# Nanobody variants against Thiamine S protein

The target was Thiamine S protein from Methanomicrobiaceae.

Target sequence: MKLKIKFFARFAEIFPKETDFEYDGENTVYDALKMFCGKYPEGTESIFNQDGSFQDYVLIMHNFVRIDKDDVKAIQIVSGDEIAVYPPVAGG

Starting nanobody, numbered sequentially along the chain: QLQLVESGGGLVQAGGSMRLSCAASGTISDLVMGWHRQAPGKQRELVAKIYRDRTYYDDSVKGRFTISRDNTKNTVYLQMNSLKVEDTAVYYCAALEYGKKGKYYWGQGTQVTVSS

All structures and binding outcomes here were predicted from modelled interfaces, not measured.

## Trial 1: G to L at position 102

In the starting binder, G102 of CDR3 formed a backbone-to-backbone hydrogen bond with target Q76. Replacing it with leucine was predicted to be strongly deleterious. The variant could not be placed reliably on the target, perhaps because a bulky side chain did not fit where the two backbones met. The starting design was kept.

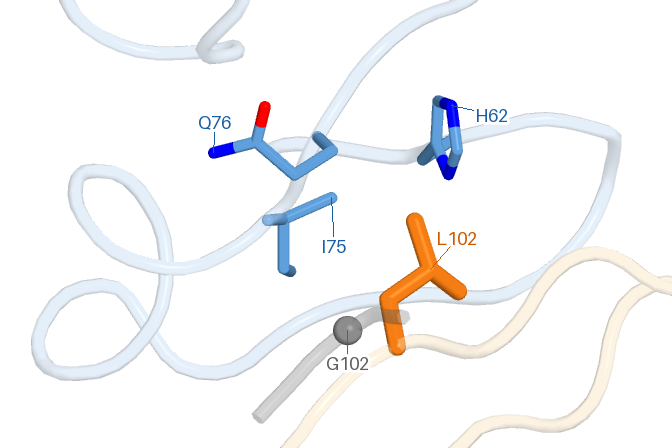
G to L at position 102, with the old side chain in gray, the new one in orange, and target H62, I75 and Q76 in blue. Throughout, dashed lines are the polar contacts of just the one model drawn; the text goes by what most predictions agree on, which may be fewer bonds.

## Trial 2: Y to A at position 56

The binder's Y56, in CDR2, lay against target F64. Alanine here was predicted to be beneficial, and the variant became the best design so far. A56 still touched F64, while binder K49 gained a hydrogen bond to the backbone of target G80. With other CDR2 residues already around F64, removing the ring may have let the binder settle more favorably.

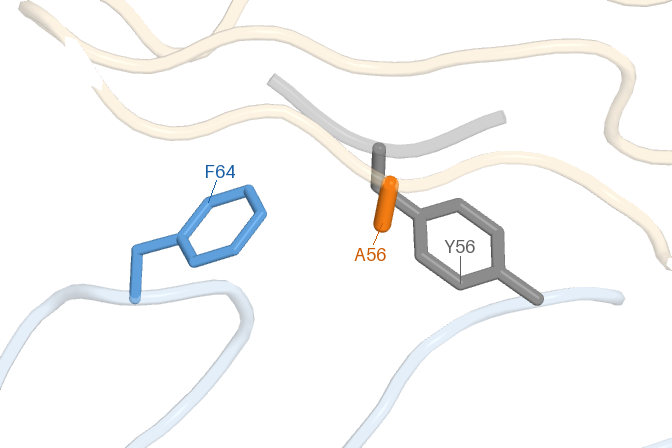
Y to A at position 56, beside target F64.

## Trial 3: K to G at position 103 and Y to W at position 104

In CDR3, K103 only grazed target Q76. Its neighbor Y104 hydrogen-bonded to target N63 and D81, bonded through its own backbone to Q76, and rested against Q76, V78 and D81. The pair of substitutions was predicted to be beneficial, and both were carried forward.

W104 hydrogen-bonded to the backbone of target Q76 and covered Q76 and V78, while G103 brushed target I75. Binder G102 lost its backbone bond. The larger ring or a more flexible loop may have offset the lost polar contacts, but the two effects were not separated.

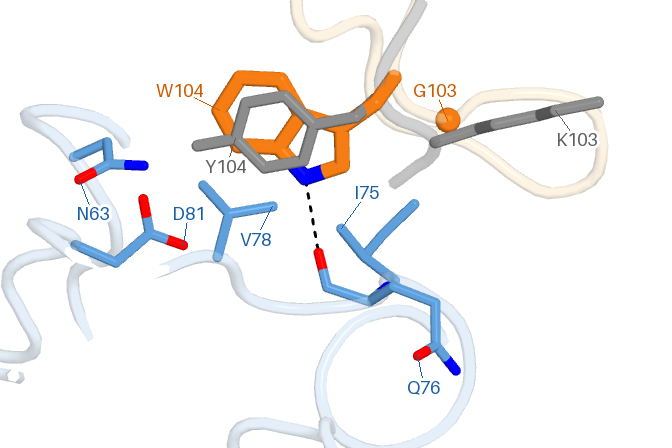
Y to W at position 104 and K to G at position 103, with target N63, I75, Q76, V78 and D81.

## Trial 4: Y to R at position 98

Y98 in CDR3 hydrogen-bonded to both the backbone and side chain of target H62 and sat against H62, V65, I67, D71 and I75. Arginine was predicted to be strongly deleterious. R98 found no lasting contact, and the interface shifted: among other changes, binder K49 lost its bond to target G80 and binder Q43 reached target M1 and S79. A flexible, charged side chain probably suited this largely hydrophobic patch poorly.

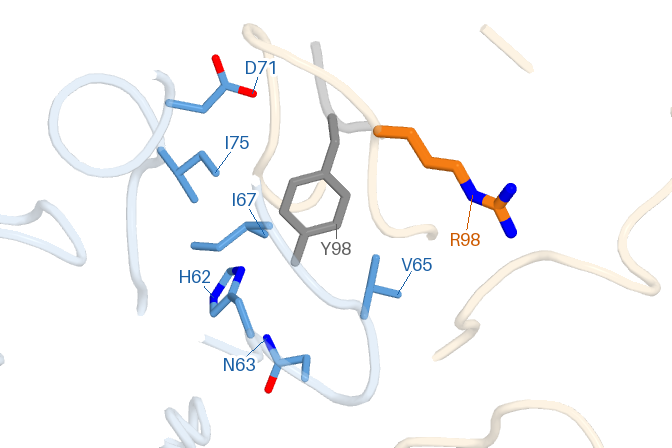
Y to R at position 98, with target H62, N63, V65, I67, D71 and I75.

## Trial 5: V to Y at position 32, L to H at position 96 and Y to V at position 98

V32 in CDR1 touched target N63. In CDR3, L96 skimmed target H62, N63 and I75, and Y98 held target H62 and the adjoining hydrophobic patch. Together, the substitutions were predicted to be strongly deleterious, and no dependable binding arrangement emerged. Losing the ring and hydroxyl of Y98 was a plausible cause, although the other changes could have contributed.

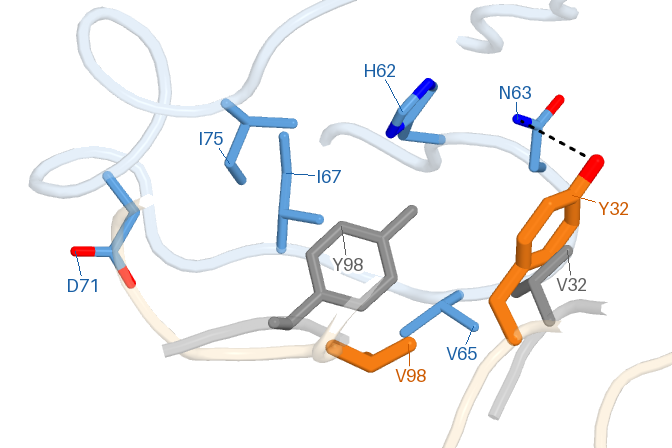
Y to V at position 98 and V to Y at position 32, with target H62, N63, V65, I67, D71 and I75.

## Trial 6: V to G at position 32, G to D at position 102 and G to Y at position 103

Binder V32 rested on target N63, while both CDR3 glycines made only faint contact with target I75. This combination was predicted to be highly deleterious. Its position on the target was uncertain, so contacts could not explain the result. Replacing both glycines may have crowded or stiffened the loop.

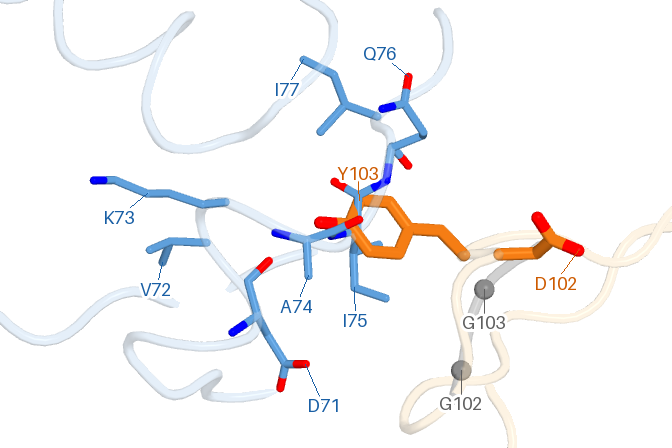
G to Y at position 103 and G to D at position 102, overlaid on the earlier design's pose, with target D71, V72, K73, A74, I75, Q76 and I77.

## Trial 7: G to V at position 102

Binder G102 lay just within reach of target I75. Valine alone was predicted to be deleterious and was not kept. V102 made fuller contact with I75, but binder Y98 stopped packing against target H62. The branched side chain may have strained the loop, outweighing the added hydrophobic contact.

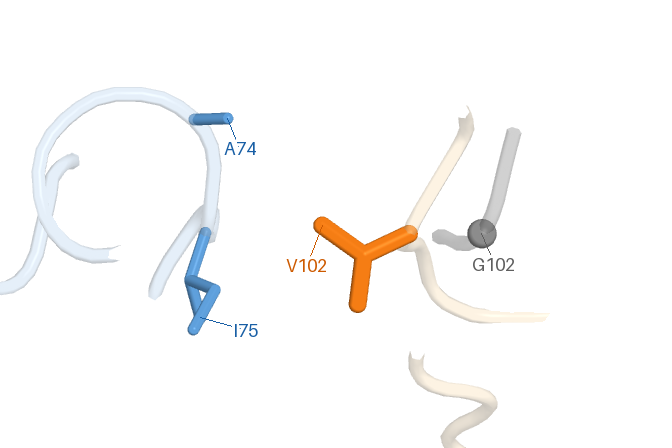
G to V at position 102, near target A74 and I75.

## Trial 8: V to P at position 32, Y to F at position 51 and G to T at position 99

Binder V32 contacted target N63, Y51 in CDR2 lay against target F64 and V65, and the backbone of G99 in CDR3 hydrogen-bonded to target D71. The predicted effect was strongly deleterious.

F51 preserved the tyrosine's contacts, but P32 moved to target V65, T99 had no stable partner, and binder K49 no longer packed against N63. Proline and threonine both restrict the backbone more than the residues they replaced, so altered loop shapes were a possible explanation.

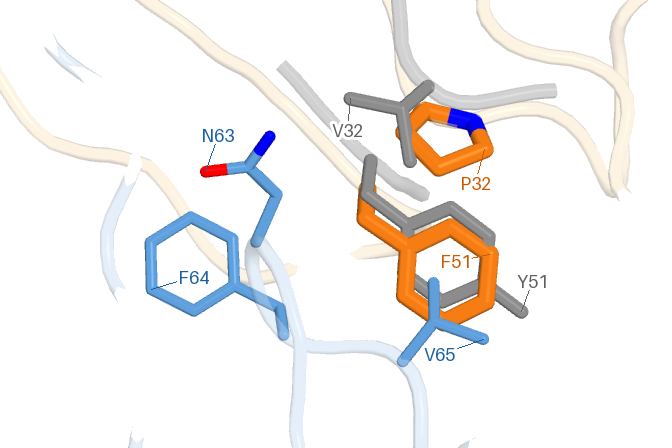
Y to F at position 51 and V to P at position 32, with target N63, F64 and V65.

## Trial 9: W to V at position 104

The binder's W104 covered target Q76 and V78 and hydrogen-bonded to the Q76 backbone. Shrinking it to valine was predicted to be strongly deleterious. V104 touched the same residues without the hydrogen bond, and framework W106 came into contact with V78. The site appeared to need more than a small hydrophobic group, probably a broad ring, a hydrogen-bond donor or both.

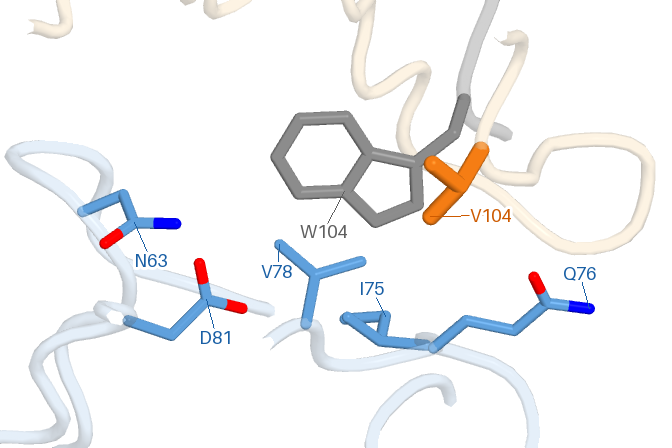
W to V at position 104, with target N63, I75, Q76, V78 and D81.

## Trial 10: K to V at position 49

K49 in CDR2 hydrogen-bonded to target N63 and the G80 backbone, and lay along N63 and F64. Valine was predicted to be severely deleterious, leaving no trustworthy model of the complex. It lacks both lysine's reach and its amino group, so it probably could not bridge these polar sites.

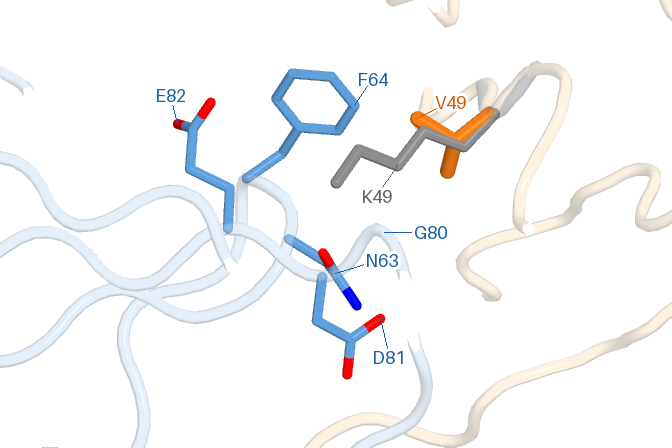
K to V at position 49, overlaid on the earlier design's pose, with target N63, F64, G80, D81 and E82.

## Trial 11: K to V at position 49, G to N at position 102 and G to K at position 103

Binder K49 linked target N63 and G80, and the two CDR3 glycines lightly touched target I75. The three substitutions were predicted to be strongly deleterious, and the binder's placement was again unresolved. Losing K49 had been enough to do this alone, and the polar residues added to CDR3 did not compensate.

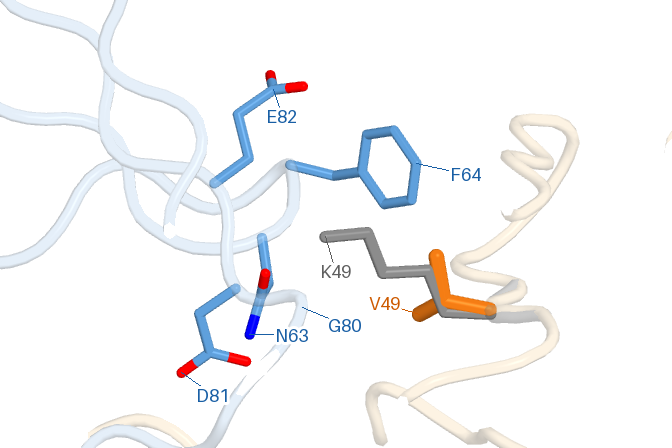
K to V at position 49 in this variant, overlaid on the earlier design's pose, with target N63, F64, G80, D81 and E82.

## Trial 12: E to R at position 97, G to A at position 102 and W to Y at position 104

In CDR3, E97 and G102 each grazed target I75, while W104 engaged target Q76 and V78. This set was predicted to be beneficial, and all three substitutions entered the best design so far.

R97 remained peripheral, A102 settled against I75, and the restored Y104 hydrogen-bonded to target N63 and D81 while touching V78 and D81. Binder L96 now packed against target H62 and N63, and framework Q43 bonded to the backbone of target M1. Alanine may have been small enough to add contact without straining the loop, but no substitution could be credited individually.

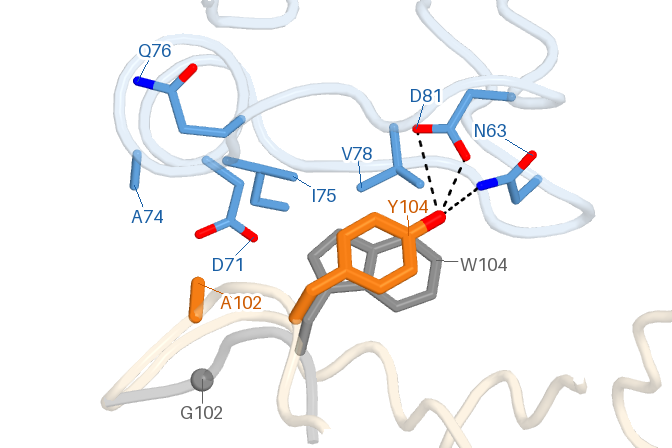
W to Y at position 104 and G to A at position 102, with target N63, D71, A74, I75, Q76, V78 and D81.

## Trial 13: Y to T at position 98 and Y to F at position 104

Binder Y98 hydrogen-bonded to target H62 and lay across V65, I67 and I75, while binder Y104 bonded to target N63 and D81. Replacing both was predicted to be strongly deleterious and gave no reliable complex. Threonine was probably too short to span the first site, and phenylalanine lacked a hydroxyl for the second.

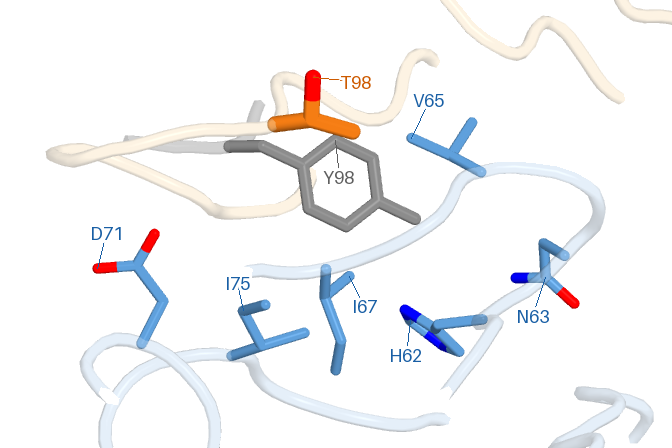
Y to T at position 98, with target H62, N63, V65, I67, D71 and I75.

## Trial 14: T to V at position 55, L to G at position 96 and Y to F at position 98

T55 in CDR2 scarcely reached target F64. Binder L96 packed against target H62, N63 and I75, and binder Y98 bonded to H62. A strongly deleterious effect was predicted, with no well-defined placement on the target. Keeping a ring at position 98 was not sufficient in this combination, where the missing hydroxyl and the gap left by leucine could both have mattered.

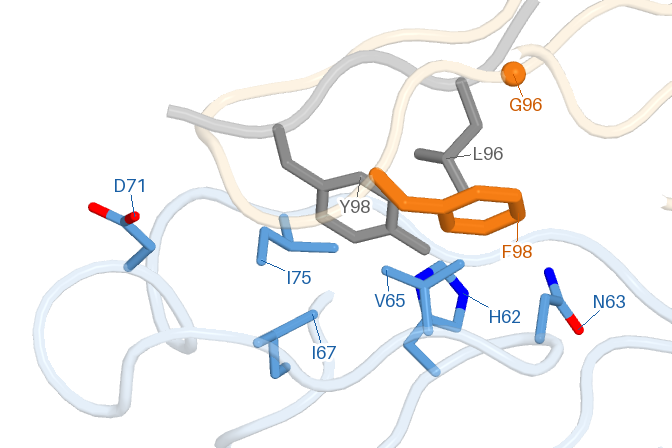
Y to F at position 98 and L to G at position 96, with target H62, N63, V65, I67, D71 and I75.

## Trial 15: R to L at position 54 and Y to R at position 104

R54 in CDR2 leaned on target F64, and binder Y104 contacted target N63, V78 and D81. The pair was predicted to be deleterious. L54 still touched F64, while R104 formed a salt bridge with D81, bonded to the backbone of target Q76 and touched V78. However, binder L96 lost its packing against target N63 and I75, and binder Q43 lost its bond to target M1. These losses may have outweighed the new charge pairing.

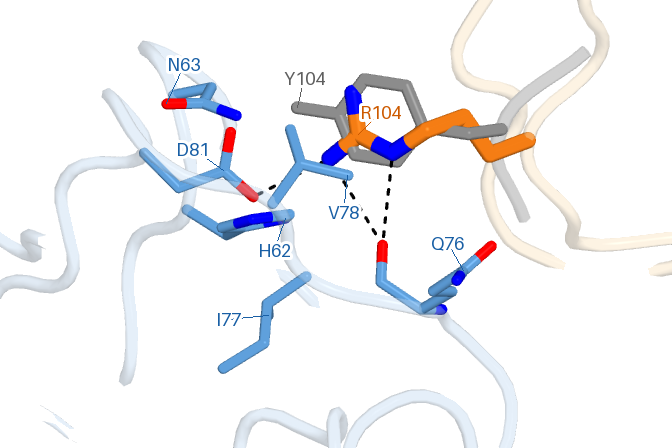
Y to R at position 104, with target H62, N63, Q76, I77, V78 and D81.

## Trial 16: R to N at position 54

The binder's R54, which rested against target F64, was changed alone. Asparagine was predicted to be roughly neutral, and arginine was retained. N54 kept the same contact, suggesting that neither length nor positive charge mattered much here.

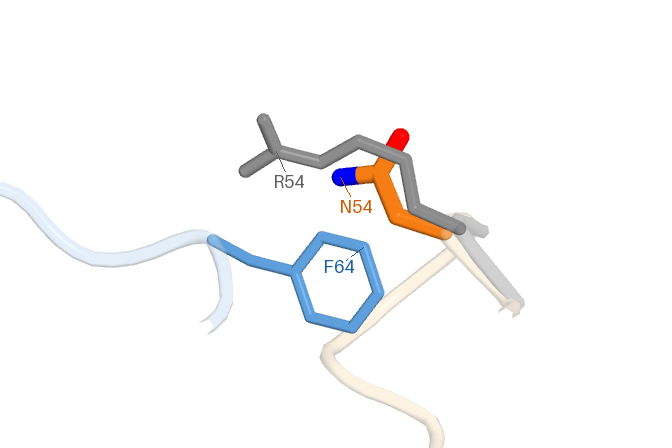
R to N at position 54, beside target F64.

## Trial 17: Y to L at position 51, L to Q at position 96 and G to S at position 99

Binder Y51 covered target F64 and V65, binder L96 touched target H62, N63 and I75, and the backbone of binder G99 bonded to target D71. The combined change was predicted to be strongly deleterious.

Q96 formed hydrogen bonds with H62 and N63, but L51 reached only F64 and S99 held no persistent contact. Binder Q43 also lost its bond to target M1, and binder A102 its packing against I75. The new polar contacts apparently did not make up for a poorer overall fit.

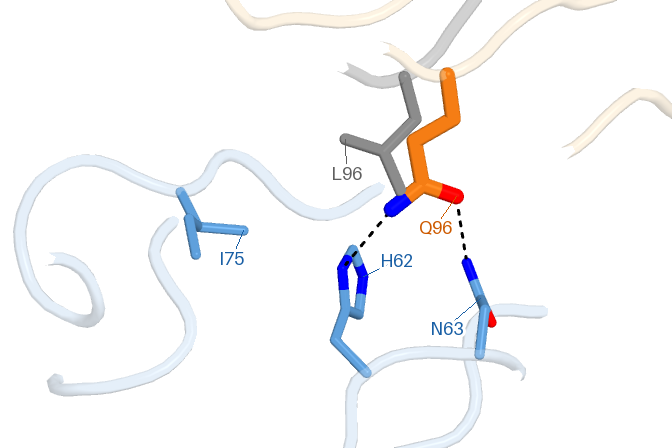
L to Q at position 96, with target H62, N63 and I75.

## The final design

The best design overall came from trial 12. It carried Y to A at position 56, E to R at position 97, G to A at position 102 and K to G at position 103, with position 104 back at tyrosine. It was predicted to bind far better than the start, and its interface was modelled with confidence.

Final sequence: QLQLVESGGGLVQAGGSMRLSCAASGTISDLVMGWHRQAPGKQRELVAKIYRDRTAYDDSVKGRFTISRDNTKNTVYLQMNSLKVEDTAVYYCAALRYGKKAGYYWGQGTQVTVSS

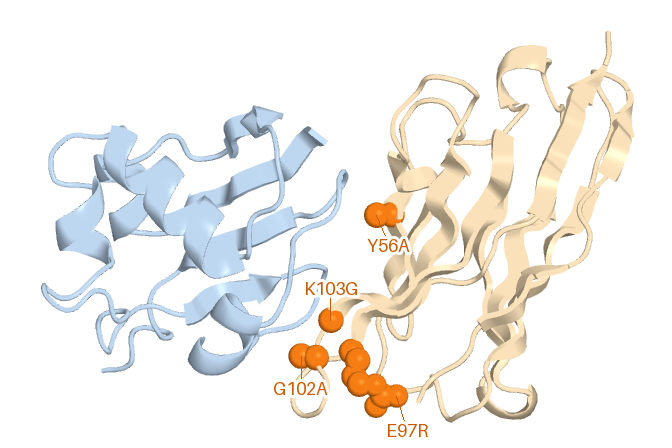
The final complex, with the target in pale blue, the binder in pale orange and the side chains that differ from the start as orange spheres.

## What this target wants from a binder

The predictions favored three main anchors on the binder. Lysine at position 49 reached target N63 and the G80 backbone. Tyrosine at position 98 combined hydrogen bonds to target H62 with packing across V65, I67 and I75. Position 104 did best with an aromatic hydrogen-bond donor beside target V78, either tyrosine bonding to N63 and D81 or tryptophan bonding to the Q76 backbone.

Around these, the predictions preferred alanine to tyrosine at position 56, favored glycine or alanine at 102, and tolerated asparagine at 54. Binder Y51, L96 and G99 appeared worth keeping, although they were changed only in combinations.

The predictions argued against valine at position 49 or 104, replacing the tyrosine at 98, and bulky residues at 102. They also gave little support for adding a salt bridge or hydrogen bond at the expense of the surrounding packing.